# Tuning a minibinder against a family 19 glycoside hydrolase

The target is a cyanobacterial protein containing a glycoside hydrolase family 19 catalytic domain. Its binding site is a largely helical surface of aromatic and aliphatic side chains, with polar and charged ones among them.

Target sequence: MGKTDHGRGPIELSWNYNYGQVGEALGVDLLANPDLVKLDGAIAFQTALWFWMTPQTPKPSCHAVMTGGWMPSPDDVSKGRAPGFGMTINIINGGLECSIPTNDKVRDRVGFYERFTQMLGVSMGENVYCDRMAHY

The starting binder, with 75 residues and three helices: DRDEKIFKDLLKAMNKAYADIKKKFGPDLSNLSDDQKKQIVQIVYKHFKDVYKKYGLGPKAEIAGIVNTALALVN

Backbone model:
Amino acid sequence: MGKTDHGRGPIELSWNYNYGQVGEALGVDLLANPDLVKLDGAIAFQTALWFWMTPQTPKPSCHAVMTGGWMPSPDDVSKGRAPGFGMTINIINGGLECSIPTNDKVRDRVGFYERFTQMLGVSMGENVYCDRMAHY
Amino acid sequence: DRDEKIFKDLLKAMNKAYADIKKKFGPDLSNLSDDQKKQIVQIVYKHFKDVYKKYGLGPKAEIAGIVNTALALVN
Repeated sequence: MGKTDHGRGPIELSWNYNYGQVGEALGVDLLANPDLVKLDGAIAFQTALWFWMTPQTPKPSCHAVMTGGWMPSPDDVSKGRAPGFGMTINIINGGLECSIPTNDKVRDRVGFYERFTQMLGVSMGENVYCDRMAHY
Repeated sequence: DRDEKIFKDLLKAMNKAYADIKKKFGPDLSNLSDDQKKQIVQIVYKHFKDVYKKYGLGPKAEIAGIVNTALALVN
């Protein structure tokens, strides 16, 4: 068993870097105990919030997207990226859920967003889907 | 910075939400019905809304953050 390396691409390095960053933010040693992210519901929940709030270059944070804190670059615009709930899906899981016809996983996310915006009398806003958006 | 303060306040609210979720649905959150998932989103909303109001973050951002965070827990 020689799987001590975390992979070789920039994405794998960012993932390992993120464990250090999120662990520091939560006060939990996630570098020593990475499986806690999957096995501890509280840590999983806190980690999801951290990702929502934290930019991961070249991605803005979902928080910035939804609060008006992110201005798409000309490159983002050319890729169909714009503020809205769809951009948050692209940040979270775009490789599997965006740049393709809207699938059931996206419909599930949007369905909850739609239900709660309707319940609270709030507009869904623009750009709710990501099917025509270049994924990360 | 401001986003770090927001994150820390949301973490406190989240810990309270998680305690309520565990009390109502138990530690095993797999195989929840759609109605149970809606109830979890409502519990998260109950605890997050004052933080979003405190920082004036707007209702679209509030709902998006609550939905995403709750769904990450149950899926």

All structures and outcomes here are computed, and none has been checked by experiment. Each step mutates the running best and is compared with it. Mutated residues belong to the binder, and the partners they touch belong to the target.

## 1. Ile6Asn/Tyr18Gln/Ala61Phe/Ile63Leu

In helix 1, Ile6 touches the target's Met53 and His63, while Tyr18 lies against Gly41, Ala42 and Phe45. In helix 3, Ala61 meets Met66 and Thr67, and Ile63 sits among Tyr113, Phe116, Thr117, Leu120 and Val122. Is binding tighter, looser or the same?

Prediction: much looser. The binder shifts, Asn6 hardly reaches its partners, and Leu63 keeps only Leu120. Gln18 retains a hydrogen bond to Ala42's backbone, and Phe61 finds Tyr113. Lost nonpolar contact is a plausible cause, though no single mutation can be blamed.

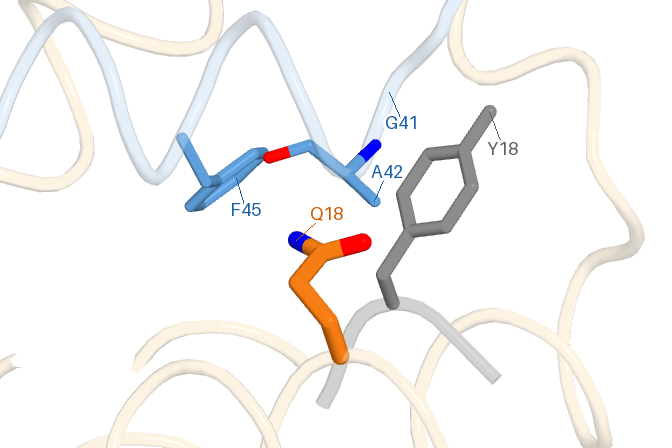
Tyr18Gln beside target Gly41, Ala42 and Phe45, with the old side chain gray, the new one orange and target residues blue. Each close-up shows one of several predicted models, with close polar atoms joined by dashes; a bond that most other predictions lack is treated as absent in the text.

## 2. Asn15Gly

Asn15, in helix 1, hydrogen-bonds to the target's Gln46. Should the variant keep, gain or lose binding?

Prediction: it likely keeps it. Gly15 has no steady partner, so the bond seems dispensable, perhaps because water serves Gln46 equally well. The starting design stays.

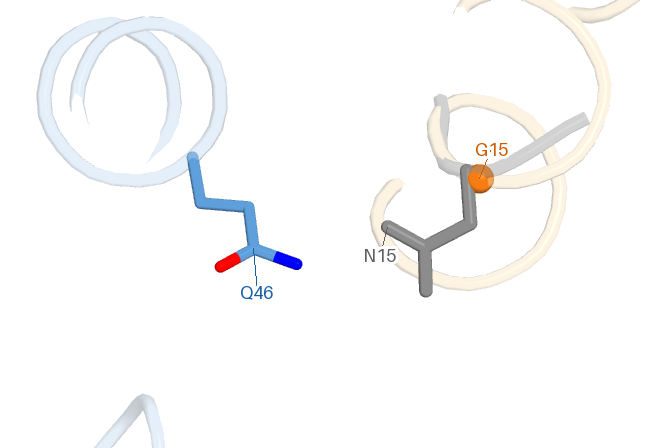
Asn15Gly near target Gln46.

## 3. Leu10Ile

Leu10, in helix 1, rests on the target's Leu49. Is its isomer good or bad for binding?

Prediction: good. Ile10 touches Met53 as well as Leu49. The binder resettles, bringing its Leu29 onto target Phe45 and its Lys37 and Lys38 onto Phe116. The gain may come from this wider repacking. Leu10Ile is carried forward.

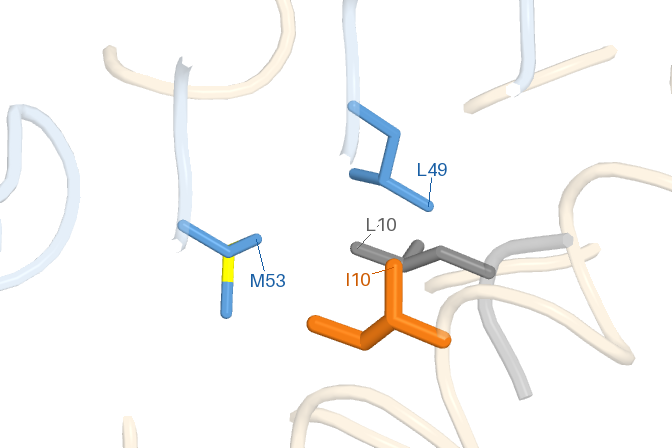
Leu10Ile with target Leu49 and Met53.

## 4. Gly65Phe

Gly65, in helix 3, only grazes the target's Trp52, Phe85 and Tyr113. True or false: phenylalanine here weakens binding?

Prediction: true, and by a lot. Phe65 reaches Leu49 and Trp52, but the binder moves, and its Ile21 and Leu29 leave target Phe45. The ring probably needs more room than this spot offers.

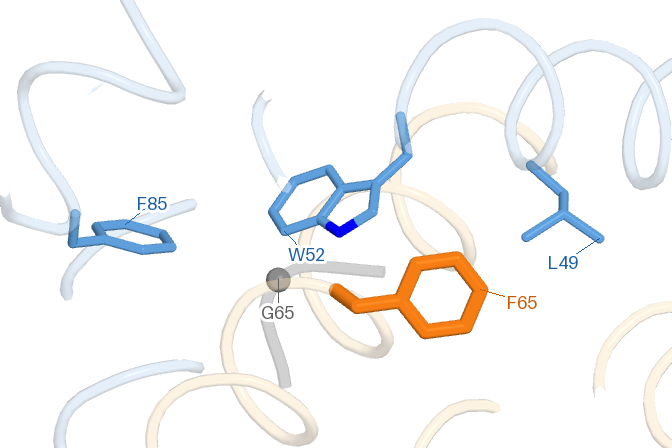
Gly65Phe with target Leu49, Trp52 and Phe85.

## 5. Ala72Ile

Ala72, late in helix 3, brushes the target's Ile11. Would you expect isoleucine to loosen the hold?

Prediction: no, the hold is about the same. Ile72 reaches Pro10 and Arg109, contacts that may be too peripheral to matter. The mutation is not kept.

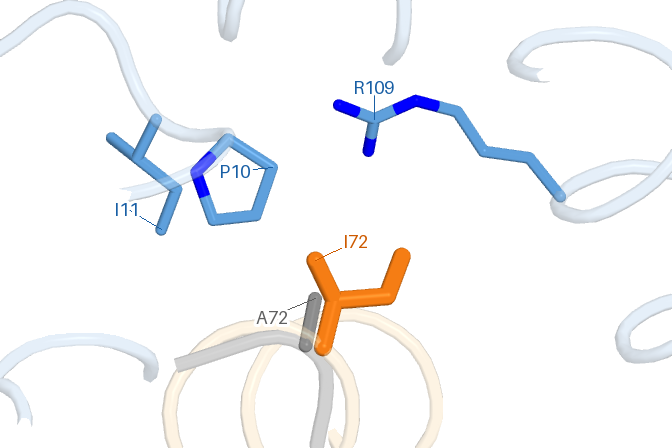
Ala72Ile with target Pro10, Ile11 and Arg109.

## 6. Tyr18Met

Tyr18 covers the target's Gly41, Ala42 and Phe45. Would one anticipate weaker binding with methionine?

Prediction: no, comparable binding. Met18 keeps Ala42 and Phe45, and the binder's Leu29 picks up Gly41. A flexible nonpolar chain can apparently stand in for the ring. The running best keeps Tyr18.

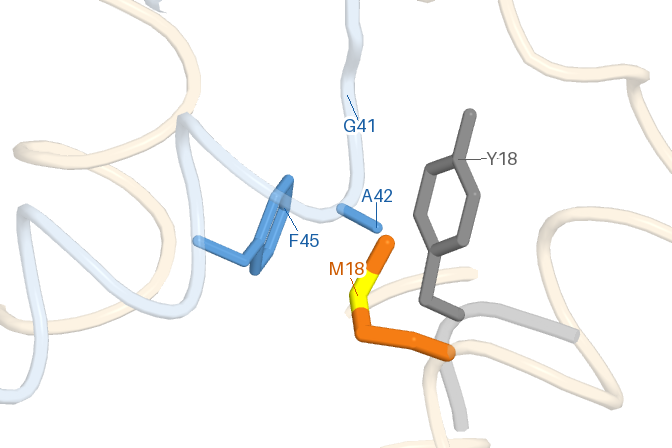
Tyr18Met with target Gly41, Ala42 and Phe45.

## 7. Lys37Arg/Val41Phe/Ala72Ser/Leu73Ile

In helix 2, Lys37 touches the target's Phe112 and Phe116, and Val41 meets Phe116, Met119 and Leu120. Ala72 skims Ile11, while Leu73 nestles among Trp15, Val37, Ala44, Thr47 and Ala48. Tighter, looser or the same?

Prediction: far looser. Arg37 forms a salt bridge with Asp108, but the binder shifts. Phe41 lies on Phe112 and Phe116, giving up Met119 and Leu120. Ser72 and Ile73 land on Phe45, which the binder's Ile21 and Leu29 abandon. The rearrangement may cost more than the salt bridge returns.

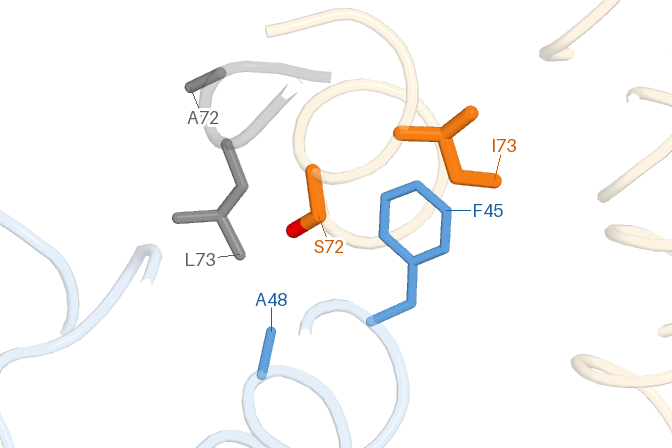
Leu73Ile/Ala72Ser near target Phe45 and Ala48, with the old binder laid onto the new pose.

## 8. Asp34Trp/Lys37Leu/Ala61Tyr/Ala72Phe

Asp34, in helix 2, lightly touches the target's Phe112 and Arg115. Lys37 lies on Phe112 and Phe116, Ala61 on Tyr113, and Ala72 beside Ile11. Is binding expected to hold, rise or fall?

Prediction: it falls sharply. Trp34 covers Phe112 and Arg115, Leu37 keeps the old partners, Tyr61 hydrogen-bonds to Met66's backbone, and Phe72 meets Ile11 and Arg109. These contacts do not explain the drop, although the binder's Lys38 does lose Arg115 and Phe116.

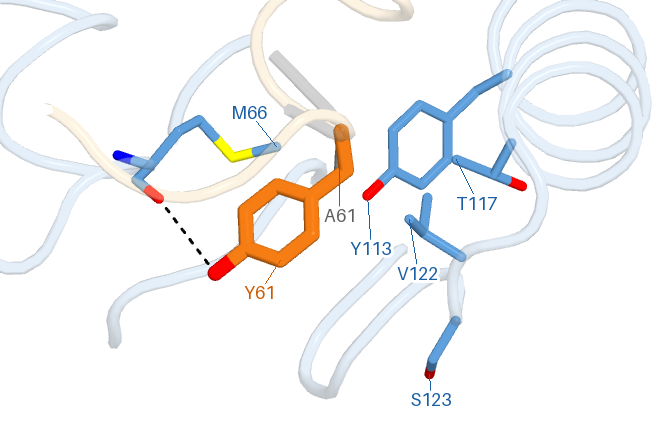
Ala61Tyr with target Met66, Tyr113, Thr117, Val122 and Ser123.

## 9. Ile21Leu

Ile21, in helix 1, leans on the target's Phe45. Is leucine good or bad here?

Prediction: bad for binding. Leu21 still touches Phe45, so the contacts offer no explanation. Isoleucine's branching may simply fit better.

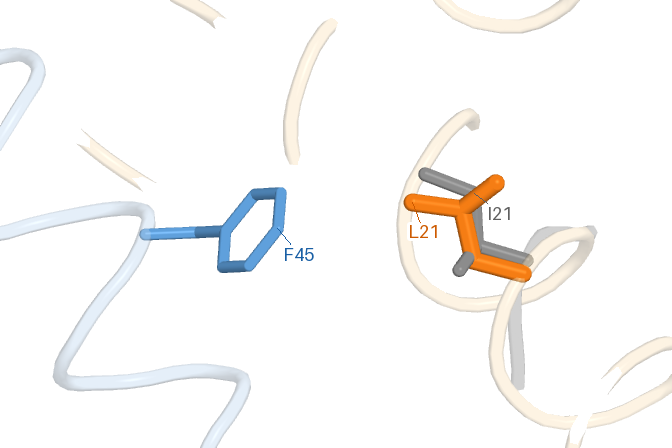
Ile21Leu against target Phe45.

## 10. Lys38Ile/Val41Met/Ile63Val/Leu73Lys

Lys38, in helix 2, lies along the target's Arg115, Phe116 and Met119, and Val41 meets Phe116, Met119 and Leu120. Ile63 now only grazes Leu120, and Leu73 sits in the patch around Ala44. True or false: this set weakens binding?

Prediction: false, it strengthens it. In a shifted pose, Ile38 touches Phe112, Arg115 and Met119, and Met41 spans Phe112 and Phe116. Val63 tucks among Tyr113, Phe116, Thr117 and Val122. Lys73 rests on Ala44 and Phe45 and hydrogen-bonds to the backbone of the target's Lys38.

Better nonpolar fit and one less positive charge near Arg115 could both help, but the credit cannot be divided. All four mutations join the running best.

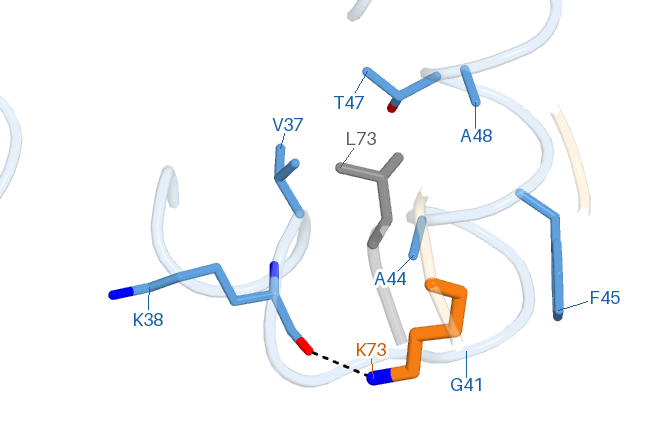
Leu73Lys with target Val37, Lys38, Gly41, Ala44, Phe45, Thr47 and Ala48.

## 11. Lys60Ile

Lys60, early in helix 3, stretches across the target's Met66, Met124 and Gly125. Would you expect isoleucine to loosen the hold?

Prediction: yes, greatly. The binder moves, and Ile60 ends up on Phe116. Nearby, its Leu57 and Pro59 lose target Thr67 and Val122. Lysine's long chain probably provides a reach that a short, branched one cannot.

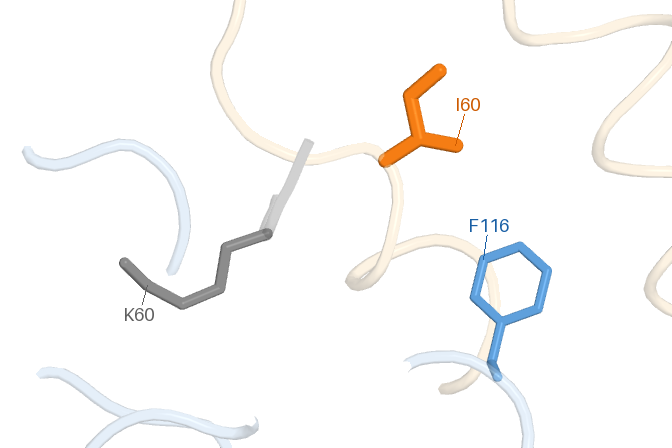
Lys60Ile near target Phe116, with the old binder laid onto the new pose.

## 12. Leu11Ala/Gln42Glu/Leu57Pro/Leu71Met

Leu11, in helix 1, touches the target's Leu26 and Gln46, and Gln42, in helix 2, touches Phe116 and Met119. The loop residue Leu57 meets His63 and Thr67, and Leu71, in helix 3, meets Phe112. Would one anticipate weaker binding?

Prediction: yes, much weaker. The pose changes, Ala11 and Pro57 make only glancing contact, Glu42 keeps just Met119, and Met71 moves to Phe116. Stripping away leucine contacts may contribute.

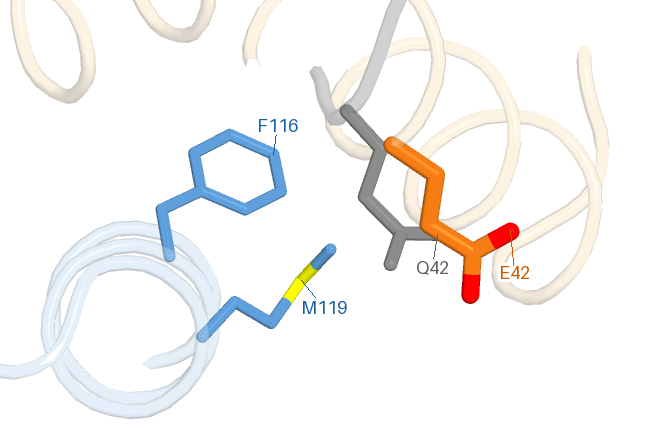
Gln42Glu with target Phe116 and Met119.

## 13. Asp3Tyr/Ala64Gly/Val67Ser/Ala72Glu

Asp3, in helix 1, hydrogen-bonds to the target's His63. In helix 3, Ala64 sits among Trp52, Met66, Phe85 and Tyr113, Val67 meets Phe112, Tyr113 and Phe116, and Ala72 skims Ala48. What is the verdict on binding?

Prediction: far looser, with no reliable placement of the binder, so new contacts cannot be read. Glycine and serine would plausibly weaken both the helix and its nonpolar face, but neither is tested alone.

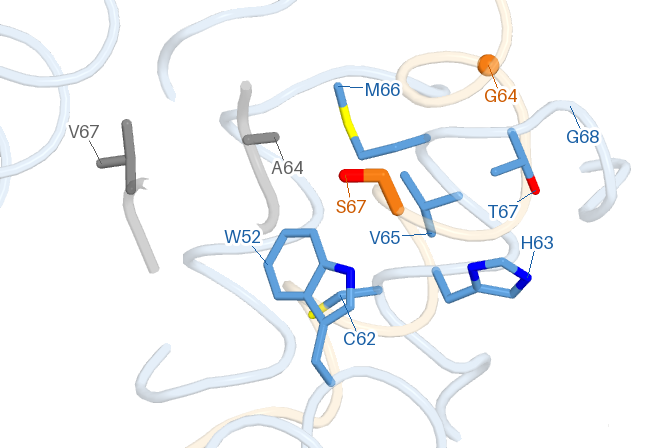
Val67Ser/Ala64Gly laid onto the earlier design's pose, near target Trp52, His63, Met66 and Thr67.

## 14. Tyr18Phe/Asp34Met/Pro59Glu/Ile66Thr

Tyr18 covers the target's Gly41, Ala42 and Phe45, and Asp34 touches Phe112. In helix 3, Pro59 meets Val122 and Ile66 meets Phe116. Does the variant keep, gain or lose binding?

Prediction: it likely loses some. Each replacement retains its partners, though the binder's Asp3 loses its bond to target His63. The cause is unclear, but polar Glu59 and Thr66 may suit their nonpolar neighbors less well.

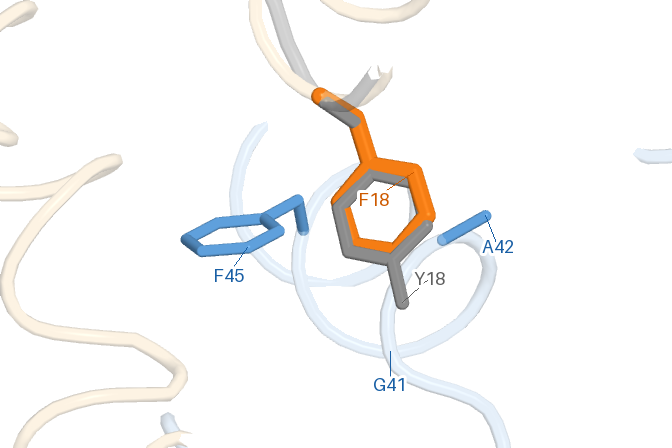
Tyr18Phe with target Gly41, Ala42 and Phe45.

## 15. Gly65Tyr

Gly65 is just within reach of the target's Trp52. Is tyrosine good or bad for binding?

Prediction: very bad. Tyr65 presses on Leu49 and Trp52, while the binder's Met14 and Phe48 lose Leu49. As with phenylalanine, the ring seems to crowd a close fit.

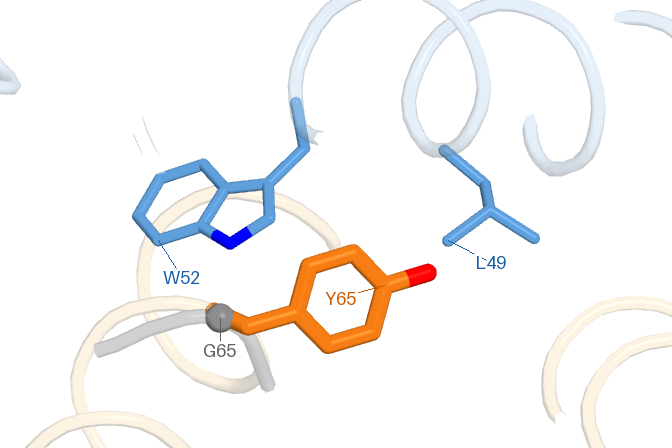
Gly65Tyr with target Leu49 and Trp52.

## 16. Ile10Arg/Ile21Val/Met41Phe/Phe48Tyr

Ile10 and helix 2's Phe48 both touch the target's Leu49. Ile21 meets Phe45, and Met41 spans Phe112 and Phe116. True or false: these mutations weaken binding?

Prediction: true. Arg10 keeps Leu49, adds Met53 and hydrogen-bonds to His63. However, Val21 has no steady partner, Phe41 keeps only Phe116, and Tyr48 scarcely reaches Leu49. The lost packing probably outweighs the new bond.

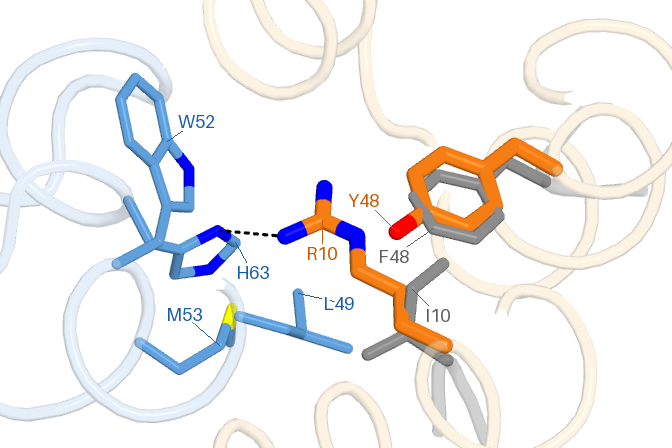
Ile10Arg/Phe48Tyr with target Leu49, Trp52, Met53 and His63.

## 17. Leu71Lys

Leu71 rests on the target's Phe112. Would you expect lysine to loosen the hold?

Prediction: yes, it loosens. Lys71 touches Arg109 and Phe112 and forms a salt bridge with Asp108, but the binder's Val67 loses Phe116, and its Lys73 loses Phe45 and the backbone bond. An exposed salt bridge may be poor compensation.

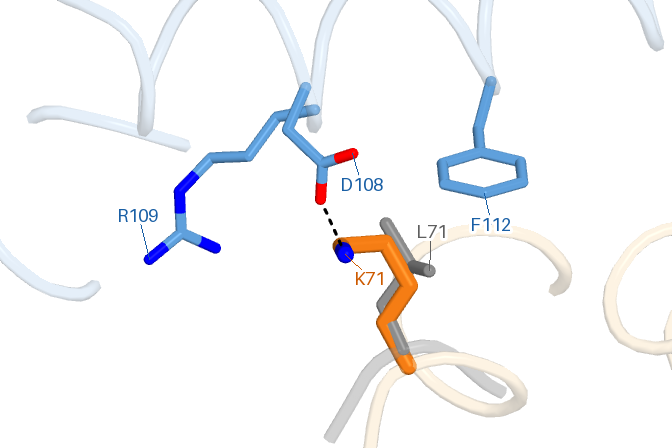
Leu71Lys with target Asp108, Arg109 and Phe112.

## What this target wants

The best design comes from step 10 and carries Leu10Ile/Lys38Ile/Val41Met/Ile63Val/Leu73Lys. It is predicted to bind far better than the start, with a confidently modelled interface.

Final sequence: DRDEKIFKDILKAMNKAYADIKKKFGPDLSNLSDDQKIQIMQIVYKHFKDVYKKYGLGPKAEVAGIVNTALAKVN

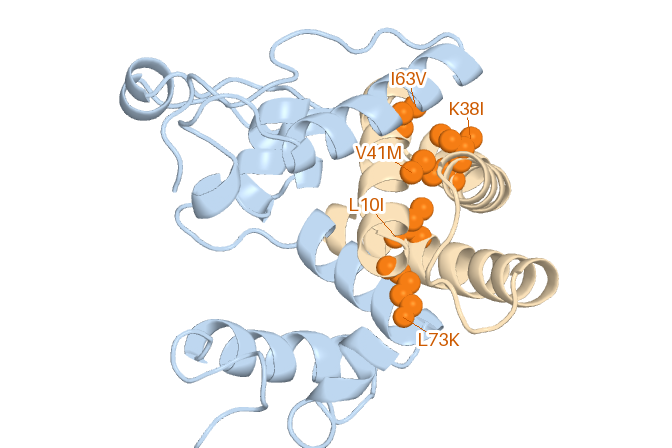
The final complex, with the target pale blue, the binder pale orange and side chains that differ from the start as orange spheres.

The predictions favor well-fitted nonpolar contact in two regions. On the target's Phe45, Leu49 and Met53, the binder places Phe7, Ile10, Met14, Tyr18, Ile21 and Phe48. Isoleucine is preferred over leucine at 10 and 21, while 18 also accepts methionine.

Around the target's Phe112, Tyr113 and Phe116, the favored design uses the binder's Ile38, Met41, Val63, Val67 and Leu71, though the first three are supported only as a set with Lys73. Between the regions, small Ala64 and Gly65 let helix 3 lie close to target Trp52, and the long Lys60 reaches target Met66 and Met124.

The predictions argue against aromatic rings at binder position 65, isoleucine at 60 and lysine at 71. The hydrogen bond from Asn15 appears optional, and a new salt bridge is no reason to give up good packing.